# Side-chain swaps in a nanobody against IF-1

The surface this nanobody covers on bacterial translation initiation factor IF-1 spans loops, strands and a short helix, with hydrophobic side chains set among charged ones.

Target: MQKRDEIEIEGKVIDVLPNTLFRVEIEKSLDVPELVGRVILCHISGKMRMHYIRLLEGDRVRAEMSPKYDLDKGRITFRLK

Starting nanobody: QLQLVESGGGLVQPGGSLRLSCEASGFTFSTVAMAWYRQAPGKQRELVAFIFSSGYIYYADSVKGRFTISRDNAKNTVYLQMNSLRPEDTAIYYCAKHELLPRGTYLIYWGKGTPVTVSS

Structure prediction before any mutation:
Amino acid sequence: MQKRDEIEIEGKVIDVLPNTLFRVEIEKSLDVPELVGRVILCHISGKMRMHYIRLLEGDRVRAEMSPKYDLDKGRITFRLK
Amino acid sequence: QLQLVESGGGLVQPGGSLRLSCEASGFTFSTVAMAWYRQAPGKQRELVAFIFSSGYIYYADSVKGRFTISRDNAKNTVYLQMNSLRPEDTAIYYCAKHELLPRGTYLIYWGKGTPVTVSS
Repeated sequence: MQKRDEIEIEGKVIDVLPNTLFRVEIEKSLDVPELVGRVILCHISGKMRMHYIRLLEGDRVRAEMSPKYDLDKGRITFRLK
Repeated sequence: QLQLVESGGGLVQPGGSLRLSCEASGFTFSTVAMAWYRQAPGKQRELVAFIFSSGYIYYADSVKGRFTISRDNAKNTVYLQMNSLRPEDTAIYYCAKHELLPRGTYLIYWGKGTPVTVSS
């Protein structure tokens, strides 16, 4: 989003953890390329929780992160494939 | 030895301007994300502005449009231009180095701070 402060990334779920947490390895970050290769700890969006979206190791996701919150954390907003 | 030395703080009237500088040494400046934080008395330190080594910039909502962060890699210096200052901008301003690690962690190194007082 042009007016949003959050950084959009795409990555791969590399670990599924308790309490609906996931480790995601960043594969694509157009605006901030230096983030590619980092592993961040993600939770899923409220919308995905409401729709009971299940994520597995190997799934590709879109996520948001921001220096405002924590640089090693993100929020998964969309399951790609 | 890693050092971050802030300068440029002081007393200013509402609506005024200040330019803060942070000179860095002891690390490769051009590859590191830099930030300005501030801490008002009795409050927690909060992020003001962040600049990635790629040049991507983030501003806190409270300063957007009034503050500008920039960096000069040749001088190992990050700046904060502060315009249209308000009394609520009164705080100690800290320069910070963010070392982004590949395995899901990062480290923050702090300067000593430079006080800014905005008062009529």

Every structure and outcome here is computed rather than measured. Numbering runs sequentially along each chain, not by an antibody scheme.

At the start, the binder's CDR2 loop lies against the target's Ile7, Val32, Glu34 and Pro67, while CDR3 meets the target's Arg38, Val39 and Asp70 to Asp72. Each round swaps binder residues in the working design, the best so far, and is judged against it.

## Round 1: His98→Val, Pro102→Arg

Q: Say we engineer His98→Val and Pro102→Arg into CDR3. Gain, loss, or no real change in predicted binding?

A: Gain, and both swaps are kept. Position 98 only grazes the target's Leu71 before and after. Pro102 makes a backbone hydrogen bond with target Val39, whereas Arg102 just brushes target Val36, Gly37 and Arg38. These contacts do not explain the gain.

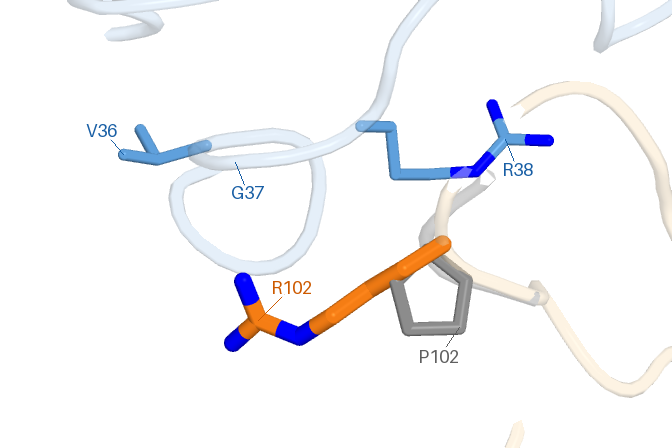
Pro102→Arg beside target Val36, Gly37 and Arg38, with the old side chain gray, the new one orange and the target's residues blue. Each close-up shows one of several predicted models, with close polar atoms joined by dashes; the text follows the consensus of the predictions, so the two can differ.

## Round 2: Ser53→Ala

Q: Is Ser53→Ala in CDR2 predicted to be deleterious to binding?

A: No; it is advantageous in the model, and is kept. Alanine gives up serine's side-chain hydrogen bond to target Glu34 but retains the backbone one. The hydroxyl therefore seems dispensable, perhaps because the binder's Ser54 also bonds to that glutamate.

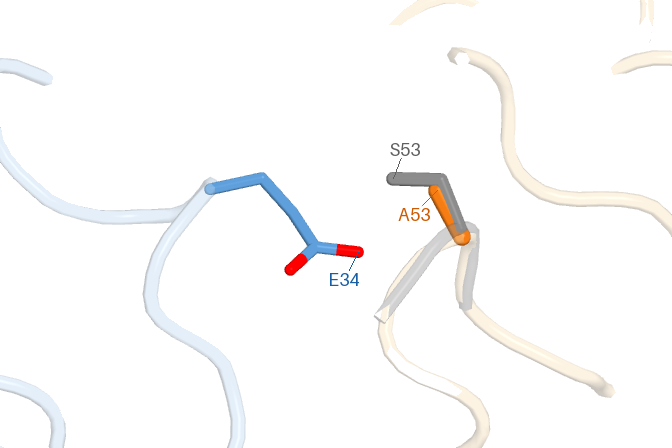
Ser53→Ala beside target Glu34.

## Round 3: Gly55→Tyr, Tyr58→Phe

Q: With Gly55→Tyr and Tyr58→Phe in CDR2, is predicted binding increased, decreased, or unchanged?

A: Greatly decreased, so neither stays. In the working design, Gly55 has no steady target contact and Tyr58 rests on target Pro67 and Lys68. The variant cannot be placed reliably. The loop may need glycine's flexibility, but the two swaps cannot be separated.

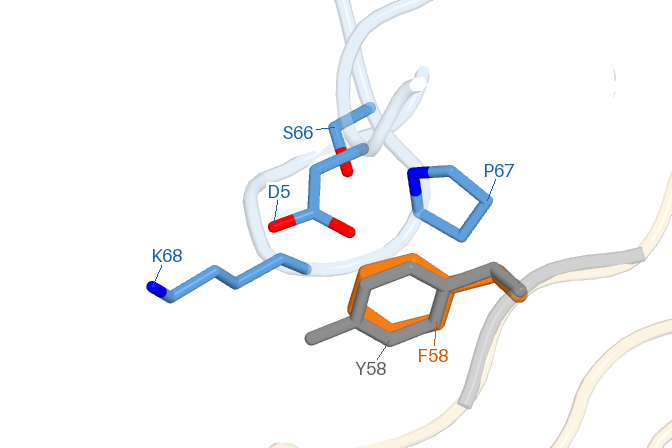
Tyr58→Phe, laid onto the earlier design's pose, near target Pro67 and Lys68.

## Round 4: Ser54→Asp, Tyr56→Arg, Tyr106→Val

Q: Could you say whether Ser54→Asp, Tyr56→Arg and Tyr106→Val are favourable for predicted binding?

A: No, strongly unfavourable, and all are dropped. Beforehand, Ser54 hydrogen-bonds to target Glu34, Tyr56 covers target Ile7, Asp31 and Val32, and Tyr106 bonds to target Asp70 while lying on Leu71 and Asp72. No trustworthy complex emerges afterwards. Aspartate may repel Glu34, and losing two rings may cost packing.

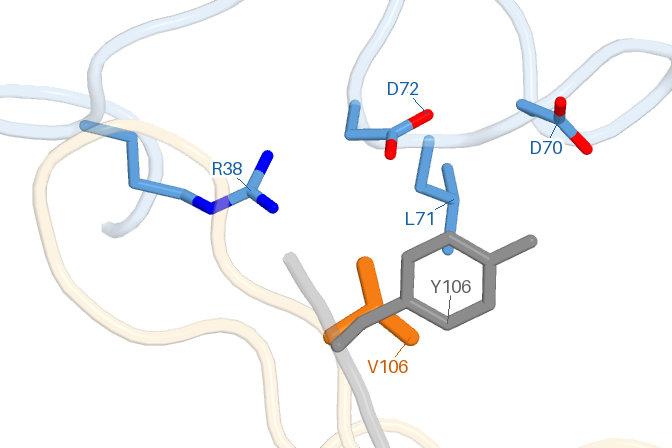
Tyr106→Val, laid onto the earlier design's pose, near target Asp70, Leu71 and Asp72.

## Round 5: Ala53→His, Leu101→Gln

Q: Say we introduce Ala53→His and Leu101→Gln. Gain, loss, or no real change in modelled binding?

A: Loss, so the working design stands. The positions keep their backbone bonds to target Glu34 and Arg38 respectively. His53 adds packing against Glu34, as does binder Arg103 against target Val39. However, the framework's Asp61 loses its salt bridge to target Lys68, which may outweigh those additions.

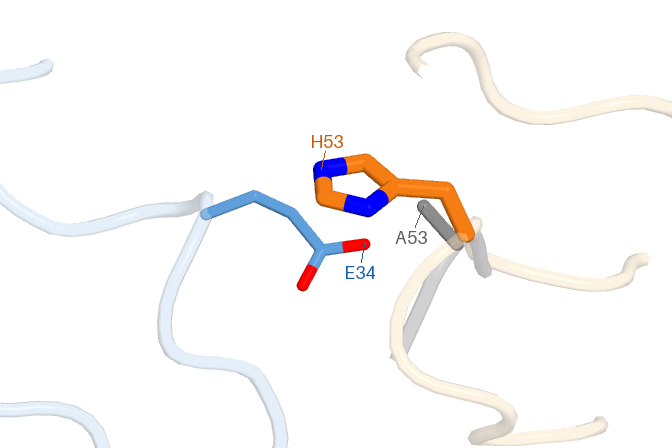
Ala53→His beside target Glu34.

## Round 6: Ser54→Lys, Gly104→Ile

Q: Are Ser54→Lys and Gly104→Ile expected to be deleterious to binding?

A: Yes, deleterious, and both are discarded. Lys54 keeps the backbone bond to target Glu34 but loses serine's side-chain bond, and forms no salt bridge instead. In CDR3, Gly104's backbone bond with target Val39 gives way to faint contact with Val39 and Asp72. Either missing bond could matter.

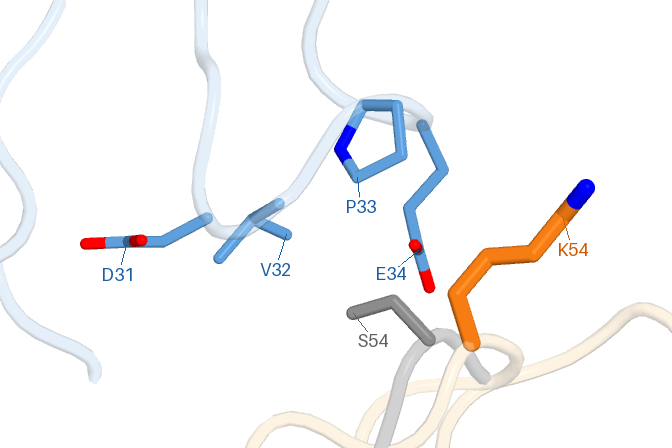
Ser54→Lys beside target Asp31 to Glu34.

## Round 7: Tyr56→Phe, Thr105→Gly

Q: Do Tyr56→Phe and Thr105→Gly leave predicted binding increased, decreased, or unchanged?

A: Increased, and both carry forward. Phe56 still covers target Ile7, Asp31 and Val32 and now reaches Gln2. Gly105 retains a backbone bond to target Arg38 and adds one to Asp72. The binder's Ser54 and Ile57 gain hydrogen bonds to target Asp31 and Gln2 respectively, though its Arg102 loses a backbone bond it has by now formed with target Val39. Trimming both side chains may let the loops settle closer.

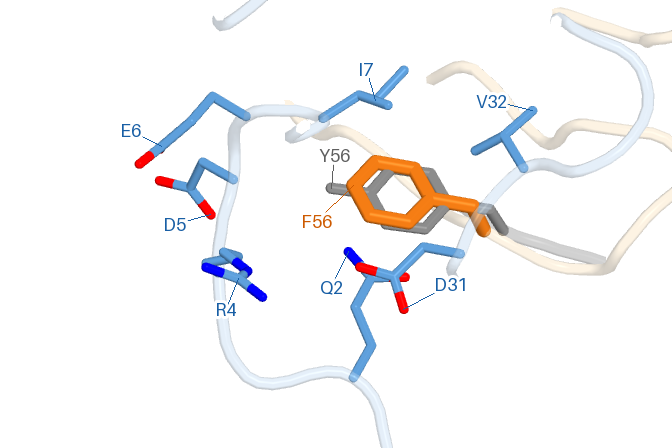
Tyr56→Phe among target Gln2, Ile7, Asp31 and Val32.

## Round 8: Leu100→Arg, Gly105→Arg

Q: Would Leu100→Arg and Gly105→Arg in CDR3 be favourable for modelled binding?

A: No, highly unfavourable, and neither is kept. Leu100 leans on target Arg38, and Gly105 bonds to that same residue and to Asp72. With the arginines, the binder's position becomes uncertain. Repulsion from two more positive charges near Arg38 is a plausible cause.

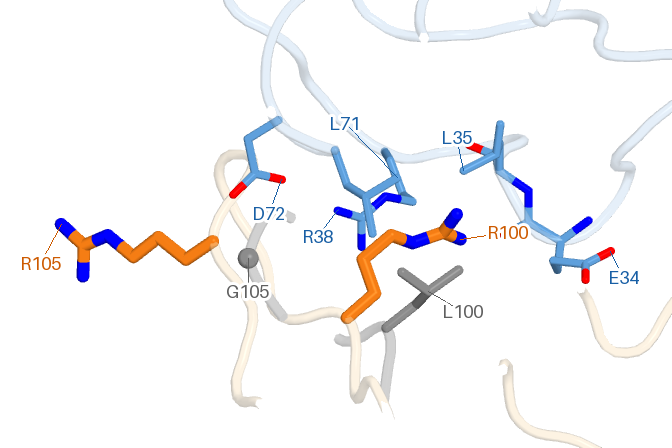
Leu100→Arg and Gly105→Arg, laid onto the earlier design's pose, near target Arg38, Leu71 and Asp72.

## Round 9: Phe52→Leu, Leu101→Val

Q: Suppose we make Phe52→Leu and Leu101→Val. Gain, loss, or no real change in predicted binding?

A: A large loss, so both are dropped. Phe52 in CDR2 spans the target's hydrophobic Ile7, Val32, Pro67 and Leu71, while Leu101's backbone bonds to target Arg38. The variant yields no dependable arrangement. Leucine may be too small to replace the ring, though Val101 could contribute.

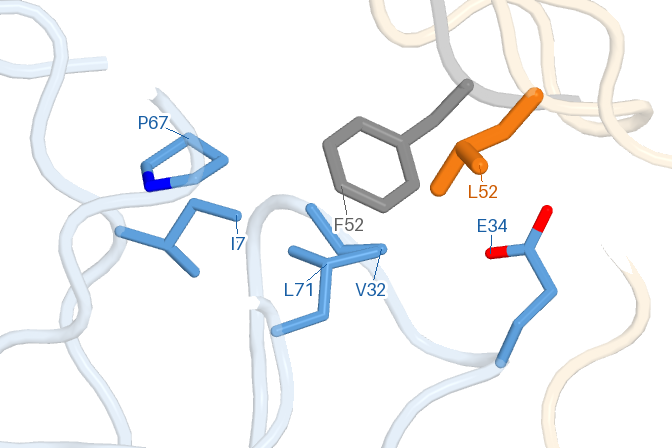
Phe52→Leu among target Ile7, Val32, Pro67 and Leu71.

## Round 10: Tyr58→Trp, Leu100→Lys

Q: Are Tyr58→Trp and Leu100→Lys deleterious to predicted binding?

A: Yes, severely, and neither stays. Tyr58 sits against target Pro67 and Lys68, and Leu100 against target Arg38, but their replacements cannot be located with confidence. Tryptophan may be too bulky, and lysine would again put a positive charge beside Arg38.

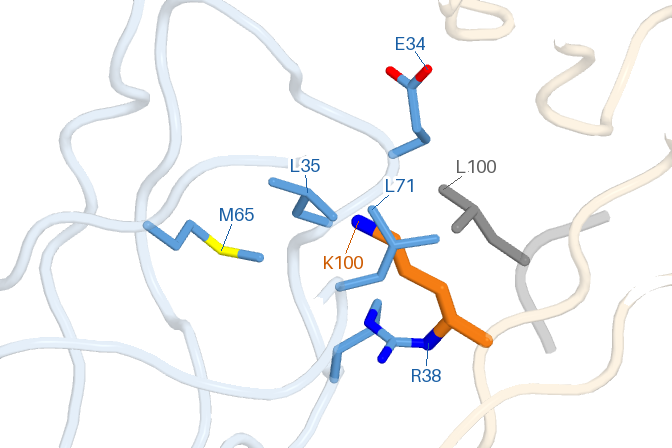
Leu100→Lys near target Leu35, Arg38 and Leu71.

## Round 11: Ser54→Arg, Arg103→Ser

Q: How would you classify computed binding after Ser54→Arg and Arg103→Ser: increased, decreased, or unchanged?

A: Sharply decreased, so the pair is set aside. Arg54 lies against target Pro33 and Glu34 and keeps its backbone bond to Glu34, but serine's side-chain bonds to target Asp31 and Glu34 vanish. Position 103 only skims the target either way, which suggests that position 54 matters more.

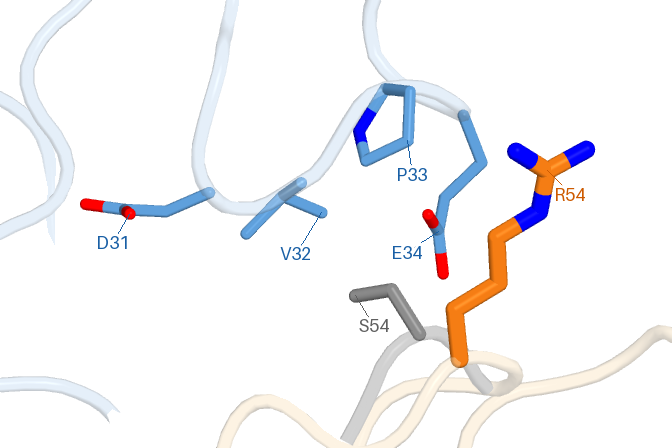
Ser54→Arg beside target Asp31, Pro33 and Glu34.

## Round 12: Phe50→Ile, Tyr58→Asp, Leu100→Ile

Q: Could you say whether Phe50→Ile, Tyr58→Asp and Leu100→Ile are favourable for predicted binding?

A: Yes, favourable, and all three are kept. Ile50 gives up most of phenylalanine's contact with target Pro67 and Leu71. Asp58 stays against target Pro67 and Lys68 and adds a hydrogen bond to the Lys68 backbone, and its charge may suit that lysine. Ile100 still rests on target Arg38 and gains a backbone bond to it.

Elsewhere, binder Leu47 shifts from target Pro67 to Lys68, binder Phe56 reaches target Glu6, and binder Asp61 bonds to target Tyr69 and escapes the like charge of target Asp5. Binder Ser54 loses its side-chain bond to target Glu34. No single swap can take the credit.

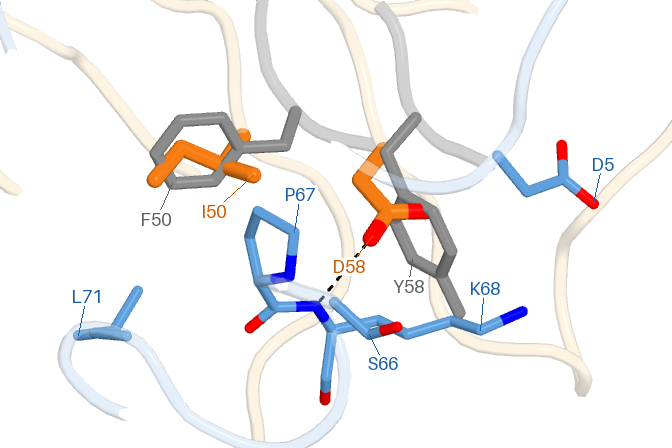
Tyr58→Asp and Phe50→Ile near target Pro67, Lys68 and Leu71.

## Round 13: Ser54→Arg, Tyr59→Phe

Q: Say we build Ser54→Arg and Tyr59→Phe into CDR2. Gain, loss, or no real change in expected binding?

A: A large loss, and neither carries forward. Arg54 trades bonds to target Asp31 and Glu34 for one to the Leu30 backbone and contact with Pro33. Binder Ala53 also lets go of Glu34, and binder Phe56 of target Val32. Position 59 merely grazes target Lys68 throughout, so arginine unsettling the loop seems the likelier cause.

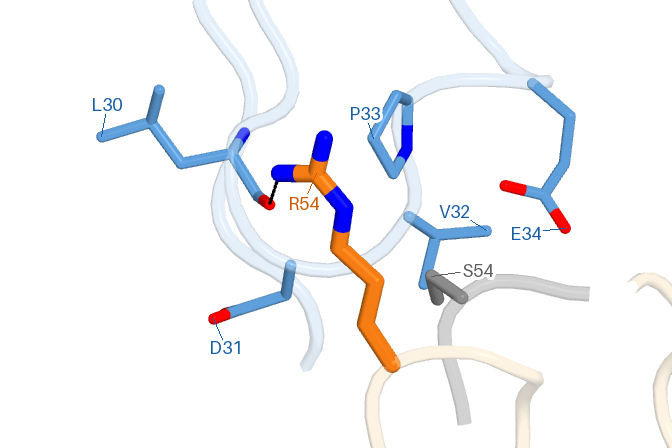
Ser54→Arg beside target Leu30 to Glu34.

## Round 14: Phe56→Tyr, Val98→His, Gly105→Asn

Q: Are Phe56→Tyr, Val98→His and Gly105→Asn predicted to harm binding?

A: Yes, badly, so the working design stands. Tyr56 bonds to the backbone of target Arg4 and touches Asp31, but leaves Gln2, Glu6 and Pro67. His98 loses valine's packing against target Leu71, and Asn105 loses glycine's backbone bond to target Asp72. The cost may be spread over both loops.

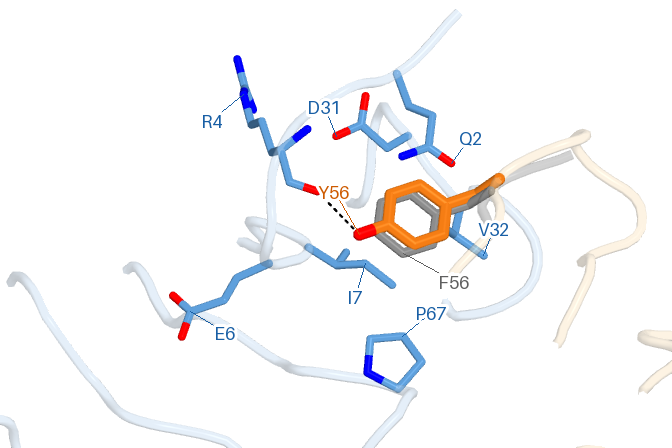
Phe56→Tyr among target Gln2, Arg4, Ile7 and Val32.

## Round 15: Phe52→Leu, Ile100→Leu, Ile108→Met

Q: With Phe52→Leu, Ile100→Leu and Ile108→Met, is modelled binding increased, decreased, or unchanged?

A: Decreased, and all are dropped. Leu52 holds target Val32 but misses Ile7 and Pro67. Leu100 adds contact with target Leu71 yet loses the backbone bond to Arg38, and Met108 loses a faint touch on Leu71. Thinner hydrophobic cover at position 52 would fit round 9 too.

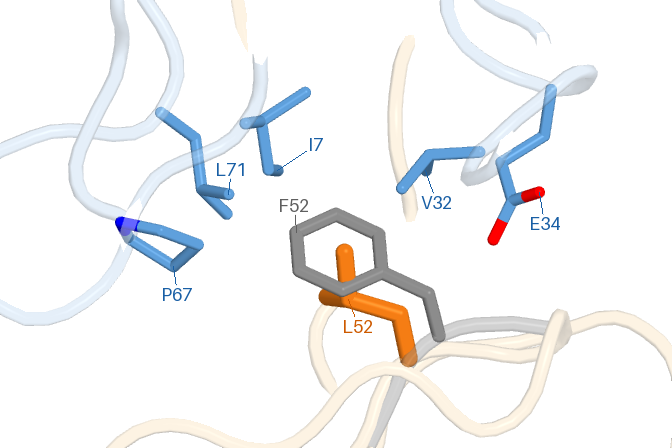
Phe52→Leu near target Ile7, Val32 and Pro67.

## Round 16: Phe52→His, Arg103→Tyr

Q: Would Phe52→His and Arg103→Tyr be favourable for predicted binding?

A: No, very unfavourable, and neither is kept. Phe52 covers target Ile7, Val32 and Pro67, whereas Arg103 hardly meets target Val39. The variant finds no convincing placement. Histidine's smaller, polar ring probably suits this hydrophobic patch poorly, though it is not tested alone.

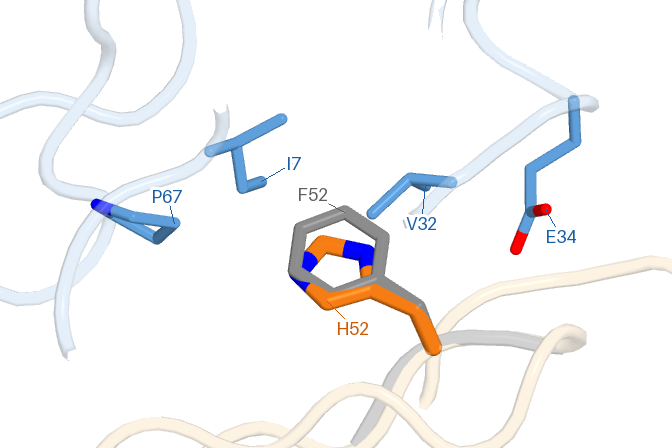
Phe52→His, laid onto the earlier design's pose, near target Ile7, Val32 and Pro67.

## What IF-1 wants from a binder

The best design overall comes from round 12 and is predicted to bind far better than the start. It carries Phe50→Ile, Ser53→Ala, Tyr56→Phe, Tyr58→Asp, His98→Val, Leu100→Ile, Pro102→Arg and Thr105→Gly, and its interface is modelled with confidence.

Final nanobody: QLQLVESGGGLVQPGGSLRLSCEASGFTFSTVAMAWYRQAPGKQRELVAIIFASGFIDYADSVKGRFTISRDNAKNTVYLQMNSLRPEDTAIYYCAKVEILRRGGYLIYWGKGTPVTVSS

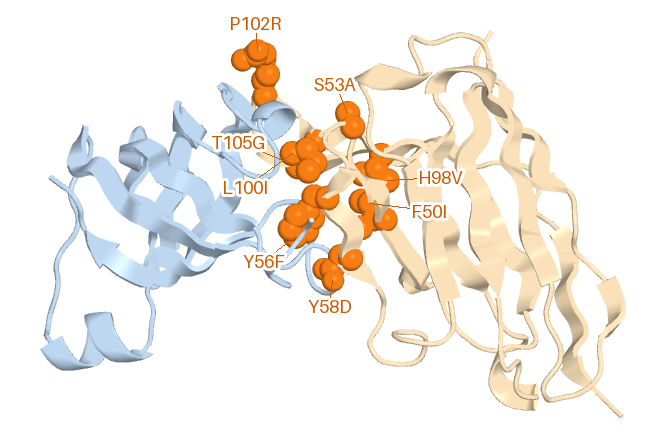
The whole final complex, with the target pale blue, the binder pale orange and side chains that differ from the start as orange spheres.

In CDR2, the predictions favour phenylalanines at 52 and 56 over the target's Ile7, Val32 and Pro67, and small residues, Ala53 and Ser54, whose backbones bond to target Glu34. The binder's acidic Asp58 and Asp61 suit target Lys68, while its Lys64 pairs with target Asp5.

In CDR3, they favour branched hydrophobic side chains, with Val98 on target Leu71 and Ile100 on target Arg38. The backbones of binder Arg102 and Gly105 bond to target Val39 and Asp72 respectively, and binder Tyr106 covers target Leu71 and Asp72.

Because most swaps come in groups, the warnings are inferences. The predictions argue against replacing the binder's Phe52, putting large or charged residues at 53 to 55, adding positive charge at 100, and enlarging the glycines at 104 and 105.